Editing a minibinder against an acyltransferase

The target is an acyltransferase from Eubacteriales.

Target sequence: MKNTSKFNKAIWLIKTQLFLKPRFSKIDKRSIVFFPMQIDNPQAISIGKKIFISNNAWLAGGKDSNGKDTLIIDDYTRIGHFFHCIALHDVYIGKSVLIADKVFISDASHIYKDIDLPIFAQGMENLRSVSIGDGSWIGENVCILGANIGKHSVIGANSVVLQDIPDYCVAVGSPARVVRKYDFETKKWVTVE

Starting binder sequence: SEIKTNVEFILYLMLTGQFDEYYDKVDEPPDHKESDKYFDKSFKEFLEFKKNGGTILQLLLAQ

The two are predicted to dock like this:
């Protein structure tokens, strides 16, 4: 007797291939992207093996990418609801990353410096590229703006990441600061000041 | 087309009772090497099934 959960998973695998894969640069046949969702410029978005992205995501790839994928989500990553990613030039999400609900990632920002125009009329500028290292955990409602997160690092819920976070660290706050690191000598997670 | 092949493979896994092994075994962390190997083997078997004249309709009728 088939499990109802398996039947639903197979249906969503098929829906993803039929309705989303033709629009994206790549979606591996092992991955599910739940809809409803919003997608801007999906031809610049690559989704690897065995990825699950929960519904209500908003993914924006770069326009004039010249065939470059500006958003790459690598194998085995799990992404919660309401994921919002602006990848105008270079966002890389590594393997086996856990992204909780309501996470915002951007490699771009609105230009605001001309006081003679409303901000929405000034366009966008690039921030630094964003990368998230393999095995990391991004907490709920985290914002990551033009910063890199190392491998096996944890970003606490509601944090705003504006500076790079090293490998094997726990960071929290707005702006996020490292509060724990793994000490390879003692094999313990230790509090930092 | 690649999309058609992918949809047929998903159906093949369901209709041959392999879906649990595909997802249960391929979800074991931290090393995905065995799960990828199982997937590649199953996909090759599926392509051979098609090459030998197998169809999804035949599998449906055999249920």
């Amino acid at each position: 007797m088939k499990n109802t959960s398996k039947f639903n998973k197979a249906i969503w695998l098929i829906k993803t291939q039929l309705f989303l894969k033709p629009r994206f640069s790549k979606i591996d046949k092992r991955s599910i992207v739940f809809f409803p969702m919003q997608i801007d410029n999906p031809q610049a978005i690559s989704i690897g093996k065995k990825i699950f992205i929960s519904n209500n995501a908003w993914l924006a790839g770069g326009k004039d990418s010249n065939g470059k994928d500006t958003l790459i989500i690598d194998d085995y990553t799990r992404i919660g609801h309401f994921f919002h990613c602006i990848a105008l030039h270079d966002v890389y999400i590594g393997k086996s990353v856990l992204i909780a609900d309501k996470v915002f990632i951007s490699d771009a920002s609105h230009i605001y410096k001309d006081i003679d125009l409303p901000i929405f009329a000034q366009g966008m500028e690039n921030l630094r590229s964003v990368s998230i290292g393999d095995g990391s955990w991004i907490g709920e409602n985290v914002c990551i703006l033009g910063a890199n997160i190392g491998k096996h690092s944890v970003i606490g819920a509601n944090s705003v990441v504006l500076q790079d976070i090293p490998d094997y660290c726990v960071a929290v706050g707005s702006p996020a600061r490292v509060v724990r690191k793994y000490d390879f000598e003692t094999k313990k997670w230790v509090t930092v000041e | 087309s690649e999309i058609k092949t992918n949809v047929e493979f998903i159906l093949y896994l369901m209709l041959t009772g392999q879906f649990d092994e595909y997802y249960d075994k391929v979800d074991e962390p931290p090393d995905h090497k065995e799960s990828d190997k199982y997937f590649d083997k199953s996909f090759k078997e599926f392509l051979e099934f098609k090459k030998n004249g197998g169809t999804i309709l035949q599998l449906l009728l055999a249920q």

Every structure and every change in binding described here is a computed prediction, with nothing measured in the lab.

1. Q: The binder's L11 rests against target I14, and its F19 lies across target K6, K9, A10 and L13. What happens with L11->Y and F19->P together? A: The candidate ranks far lower than the starting design, which stays the running best. Y11 still meets I14, but P19 has no steady contact with the target, and binder M14 loses target A10. Proline removes a broad aromatic face and may distort the binder's second helix, so it is the likelier culprit, although the two edits are not separated.

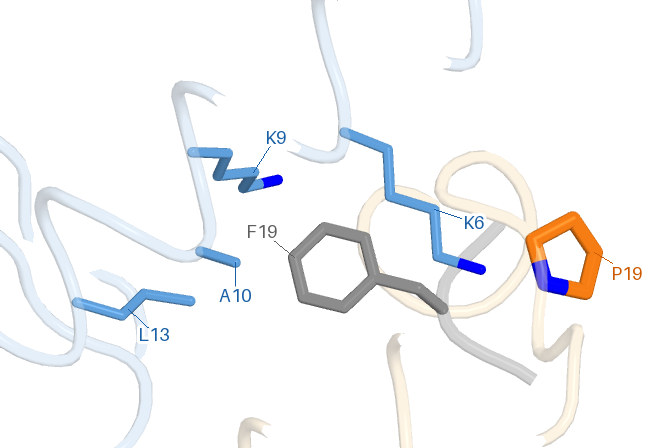
F19->P beside target K6, K9, A10 and L13, with the old side chain in gray, the new one in orange and the target's residues in blue. The close-ups each come from a single predicted structure, whose polar contacts are dashed; the description keeps to bonds found in a majority of the models.

2. Q: E2, in the binder's first helix, lies against target K21 and forms a salt bridge with it. How does E2->M fare? A: It ranks lower and is dropped. M2 only grazes K21. Methionine has a similar reach to glutamate but no charge, so the missing attraction to the lysine probably accounts for the loss.

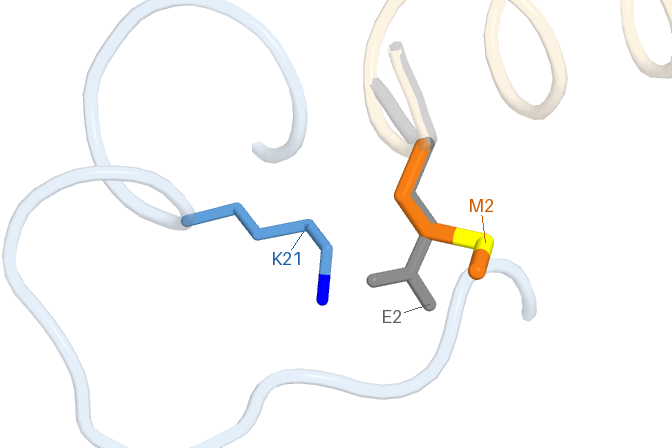
E2->M, shown with target K21.

3. Q: Binder V7 nestles against I14 and L18 on a target helix. What does V7->G do? A: This candidate falls far below the running best, and its position on the target cannot be predicted with confidence. Glycine has no side chain to cover these hydrophobic residues, and its flexibility tends to destabilize a helix. Either effect could contribute.

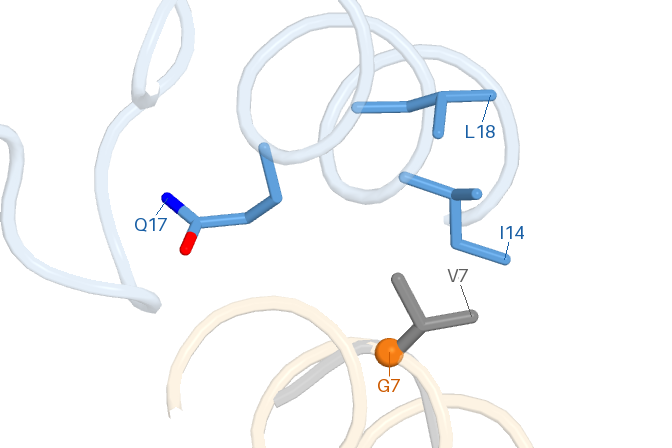
V7->G, with target I14, Q17 and L18.

4. Q: F43, in the binder's third helix, leans on target K29. Does adding a hydroxyl through F43->Y matter? A: The ranking is about the same, so F43 stays. Y43 also leans on K29. Presumably the ring that both residues share makes the contact, and the hydroxyl adds little.

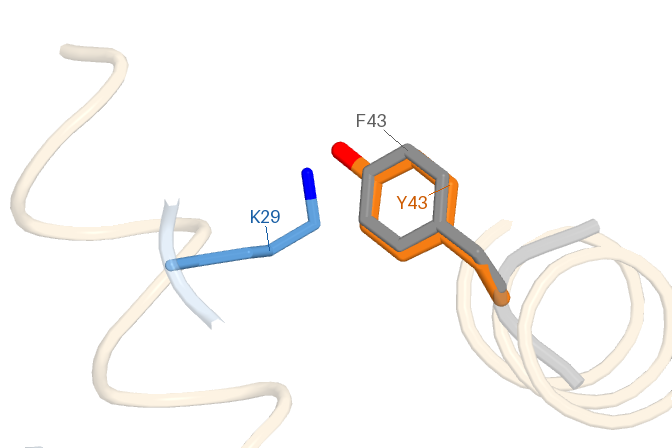
F43->Y next to target K29.

5. Q: Binder F19 covers target K6, K9, A10 and L13, while binder F43 meets target K29. What follows from pairing F19->D with F43->W? A: The pair ranks lower and is set aside. W43 keeps K29, but D19 touches only K6. An acid might seem suited to the neighboring lysines, yet aspartate probably cannot replace a ring that covers their hydrocarbon stems along with A10 and L13. This candidate alone cannot divide the loss between its edits.

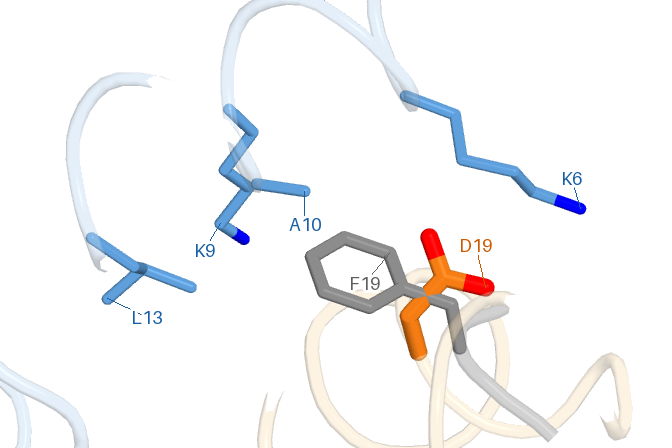
F19->D, with target K6, K9, A10 and L13.

6. Q: Suppose the binder's ring beside target K29 gives way to proline, in F43->P. Where does the candidate land? A: Below the running best. P43 makes no lasting target contact, binder F39 loses K29, and binder D36 loses its salt bridge to target R30, although binder Y23 now touches R30. Proline lacks the backbone NH that a helix uses for hydrogen bonding, so it may disturb the third helix and shift these neighbors.

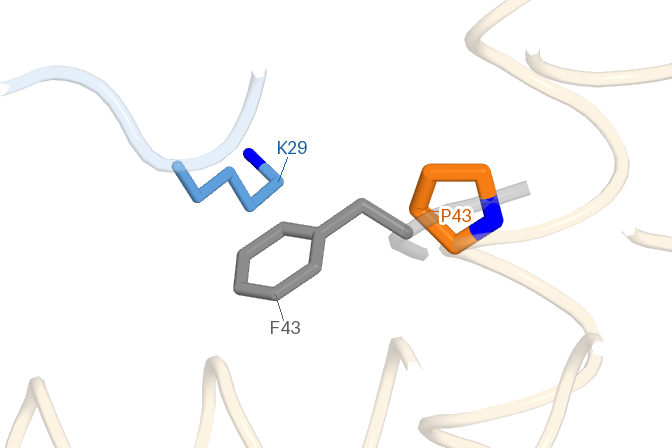
F43->P, shown with target K29.

7. Q: And what of F43->W alone, which enlarges the binder's ring at target K29? A: It ranks about level with the running best and is not kept. W43 holds the K29 contact, while binder V26 gains a backbone hydrogen bond to target R78 and binder D36 a salt bridge to target K50, with no evident benefit. Since tryptophan is tolerated here, the loss in candidate 5 most likely comes from F19->D.

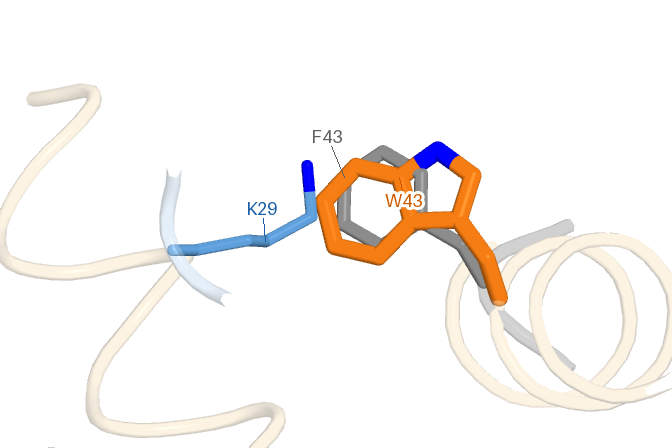
F43->W next to target K29.

8. Q: Binder F9 also touches target K29, from the first helix. What is the effect of F9->M? A: The candidate ranks higher and becomes the running best. M9 has no steady target contact, binder F43 loses K29 as well, and binder V26 now meets target R30. These contacts do not readily explain the gain. Perhaps a slimmer, more flexible side chain lets the binder settle differently.

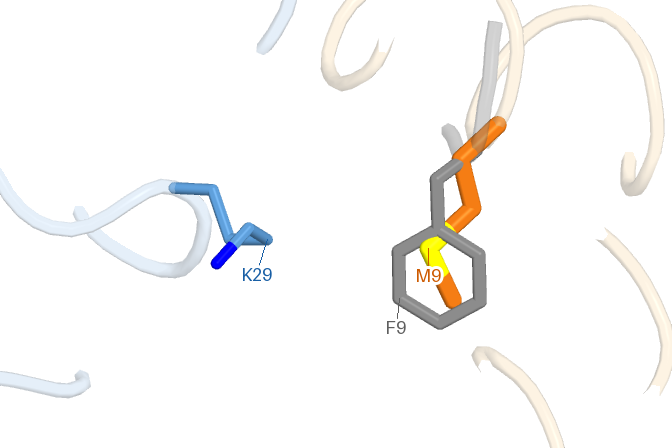
F9->M, with target K29.

9. Q: Binder N6 hydrogen-bonds to target Q17 and sits against both Q17 and target K29. How does N6->H compare? A: It ranks far lower, and the prediction gives no reliable placement for the binder. Histidine can form hydrogen bonds too, but its ring is bulkier and holds its polar atoms in different places. The site probably depends on the size and geometry of asparagine, which stays.

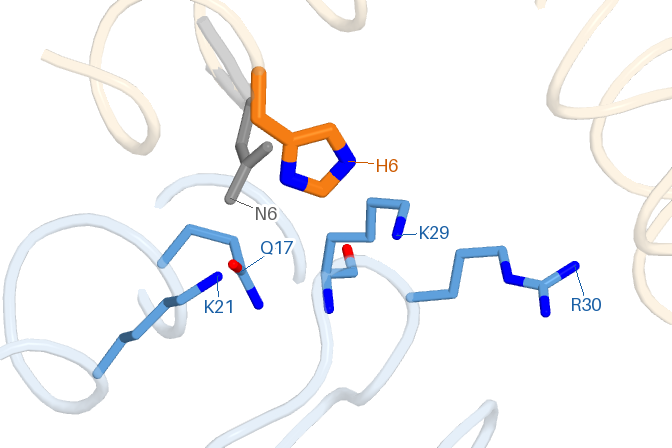
N6->H among target Q17, K21, K29 and R30.

10. Q: Binder M14 contacts target F7 and A10. What comes of M14->Q, a side chain of similar length? A: A lower ranking, so the edit is discarded. Q14 keeps F7 but loses A10. Both target residues are nonpolar, and a polar amide is likely a poorer partner for them than methionine.

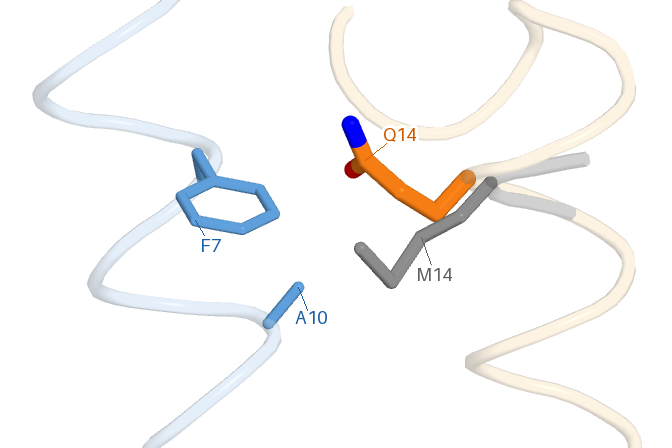
M14->Q beside target F7 and A10.

11. Q: D27, in the binder's second helix, forms a salt bridge with target R78. What does D27->Y bring? A: The candidate ranks above the running best and replaces it, carrying Y27 forward with M9. Y27 lies against target R30 and F52, hydrogen-bonds to the backbone of R30, and makes a backbone hydrogen bond with R78. Binder V26 gives up its contact with R30. A large ring with a polar tip appears to offer these target loops more than the salt bridge does.

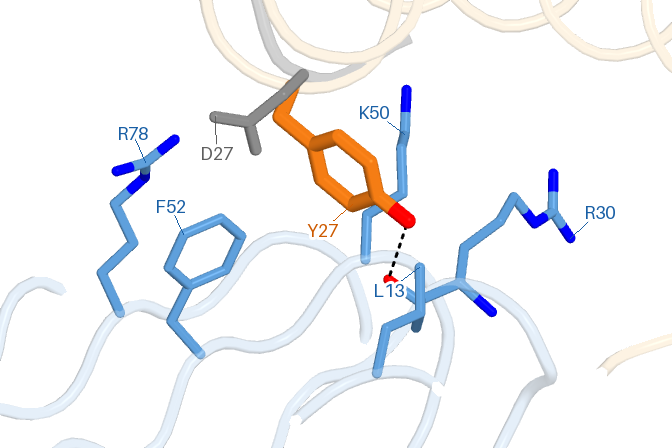
D27->Y, with target L13, R30, K50, F52 and R78.

12. Q: Q63, the binder's last residue, just brushes target M1. Does Q63->S change anything? A: The ranking hardly moves, and Q63 is retained. S63 has no consistent contact with the target. A glancing touch between two chain ends probably contributes little in the first place.

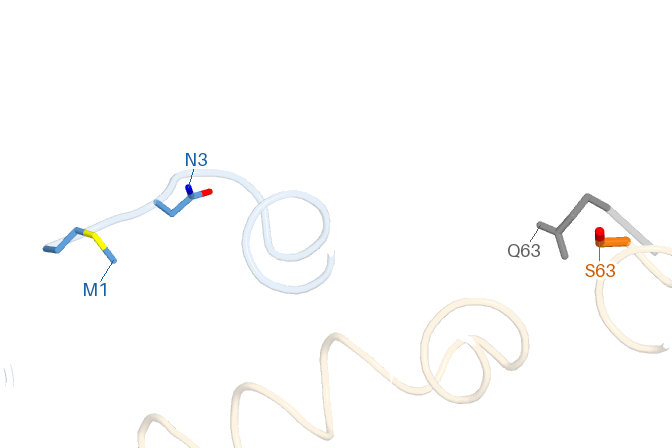
Q63->S, shown with target M1 and N3.

13. Q: Binder I3 fits against target L18, K21 and P22. How does the smaller, more polar side chain of I3->T do? A: It roughly ties with the running best and is not adopted. T3 keeps only L18. Elsewhere, binder E2 gains a salt bridge with K21, and binder Y27 loses its backbone hydrogen bond to target R78. The gain may offset the losses, or the extra reach of isoleucine may simply matter little.

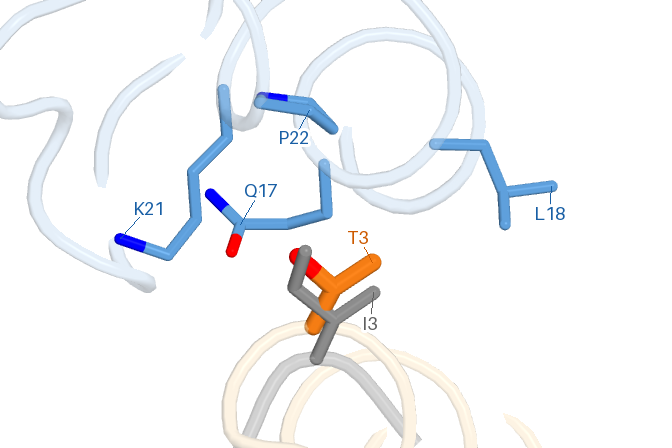
I3->T near target Q17, L18, K21 and P22.

14. Q: In the running best, binder E2 only skims target K21, while binder N6 hydrogen-bonds to target Q17 and touches target K29. What if E2->Y and N6->H are combined? A: Together they rank far lower, and neither is kept. Y2 now meets K29 and H6 meets target R30, with the Q17 bond gone. Binder I3 loses target P22, binder F39 loses K29, and binder D20 loses a hydrogen bond to target T4, which suggests a shift across the interface. N6->H alone causes a large drop in candidate 9, so it is probably enough to explain this one.

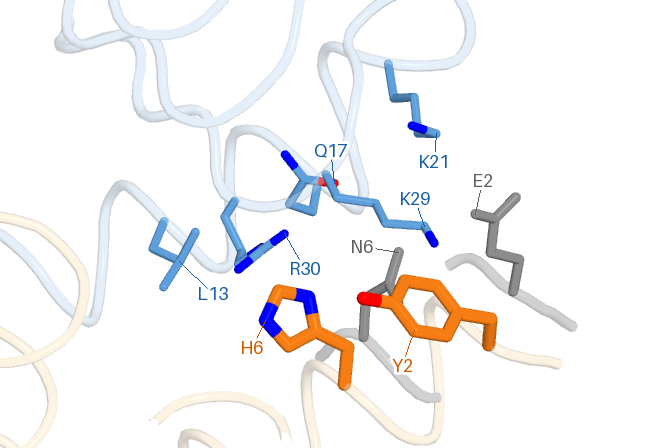
N6->H and E2->Y, with target L13, Q17, K21, K29 and R30.

15. Q: Binder M14 touches target F7 and A10, and binder F39 lies along target K29 and R30. What is the result of M14->L with F39->Y? A: This candidate ranks higher, and both edits pass into the running best. L14 keeps F7 and A10 and adds target M1. Y39 keeps K29 and R30, while binder Y27 loses its backbone hydrogen bond to target R78. Leucine may fill the nonpolar patch more fully, and tyrosine may suit the charged loop, but neither edit is tried alone, so neither can claim the gain.

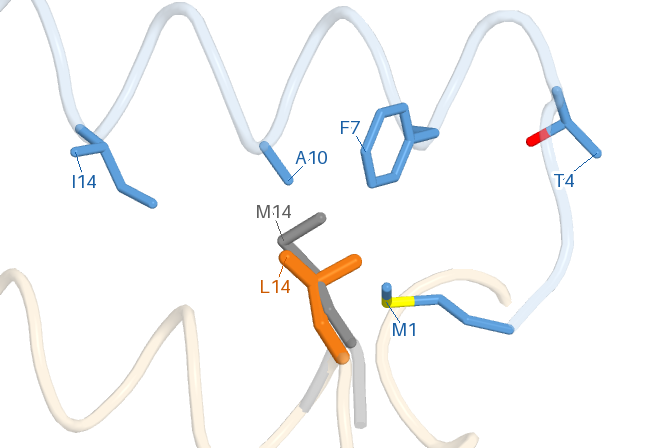
M14->L among target M1, T4, F7, A10 and I14.

16. Q: With binder Y39 now resting on target K29 and R30, what does Y39->M do? A: It drops the candidate far down the ranking, so Y39 stays. M39 still touches both residues and adds target K50. Binder E2 gains a salt bridge to target K21, binder Y22 a hydrogen bond to R30, and binder Y23 a contact with target F52. However, binder N6 loses K29, and binder D36 loses its salt bridge to R30. The contacts alone do not explain so large a fall. A flat ring may support the long lysine and arginine side chains in a way that flexible methionine cannot.

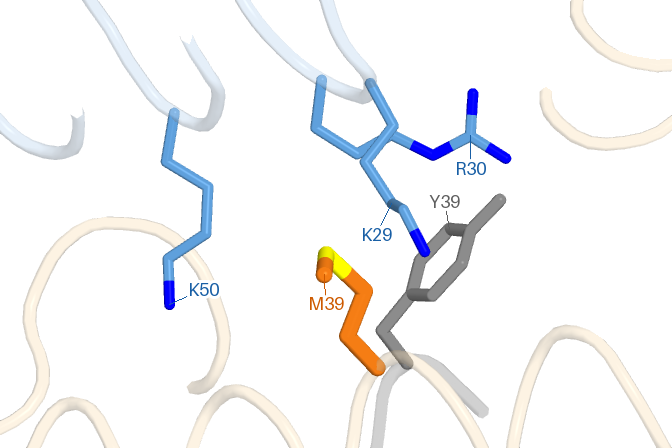
Y39->M beside target K29, R30 and K50.

17. Q: Binder D36 forms salt bridges with target R30 and K50. How does D36->Y turn out? A: The running best stands, as this candidate ranks lower. Y36 lies against target R30 and K49 and hydrogen-bonds to target Y76, but the salt bridges are gone. The same exchange helps at binder position 27, yet here, among basic residues, the negative charge seems to be worth more than a ring.

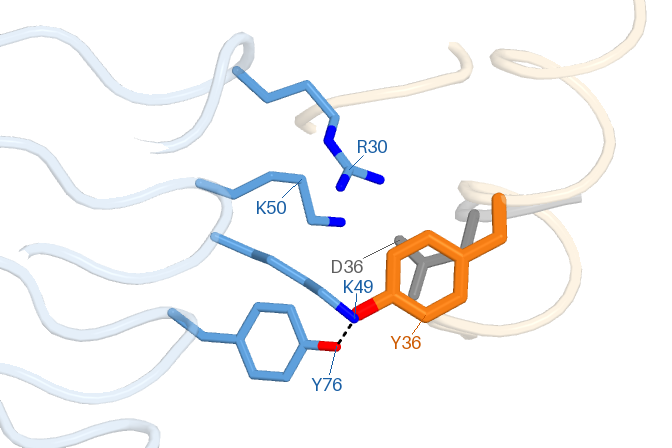
D36->Y, with target R30, K49, K50 and Y76.

18. Q: Binder E2 now rests against target K21 without a salt bridge. What happens when E2->R reverses its charge? A: The candidate ranks lower, and E2 remains. R2 makes no steady contact with the target, plausibly because the lysine repels it. Since neutral methionine also ranks lower, the position appears to prefer an acid, even though the salt bridge comes and goes between predictions.

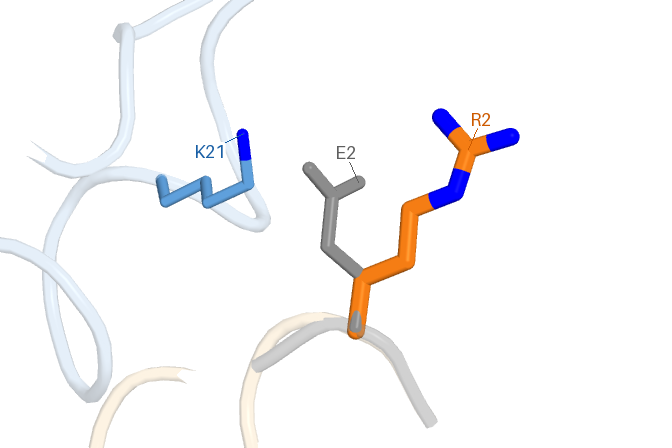
E2->R, shown with target K21.

The best design overall is candidate 15, which carries F9->M, M14->L, D27->Y and F39->Y. It ranks far higher than the starting design, and its interface is predicted with confidence.

Final binder sequence: SEIKTNVEMILYLLLTGQFDEYYDKVYEPPDHKESDKYYDKSFKEFLEFKKNGGTILQLLLAQ

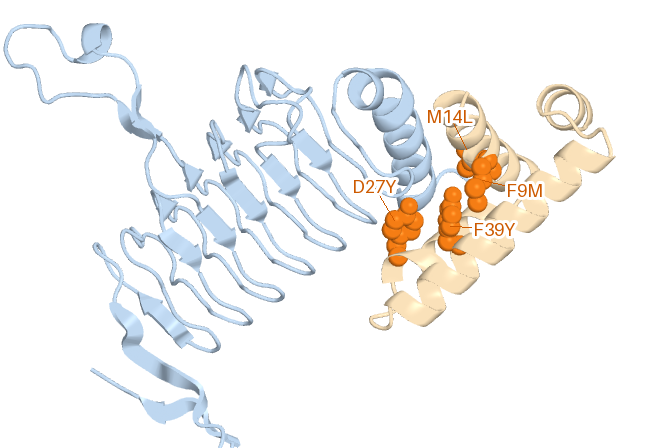
The whole final complex, with the target in pale blue, the binder in pale orange and the side chains that differ from the start as orange spheres.

What, then, does this target want from a binder? Along its helical face, the predictions favor nonpolar cover. Binder V7, I10, L11, L14 and F19 together lie over target F7, A10, L13, I14 and L18. The edits support a hydrophobic side chain at positions 7 and 14 and, less directly, the ring at 19, while the case for I10 and L11 rests on their contacts. Beside this patch, the predictions favor asparagine at binder position 6, hydrogen-bonded to target Q17, and glutamate at position 2, near target K21.

At the target's basic loops, the predictions favor a mixture of rings and charge: binder Y27 against target R30 and F52, binder Y39 along target K29 and R30, and binder D36 paired with target R30 and K50. Methionine is preferred to phenylalanine at binder position 9, for unclear reasons. The binder has some latitude elsewhere, accepting threonine at 3, other aromatic rings at 43 and serine at 63.

In the binder, the predictions argue most strongly against glycine at 7, histidine at 6 and methionine at 39. They also disfavor proline at the helical positions tried, glutamine at 14, aspartate at 19, and removing the acid at 2 or 36.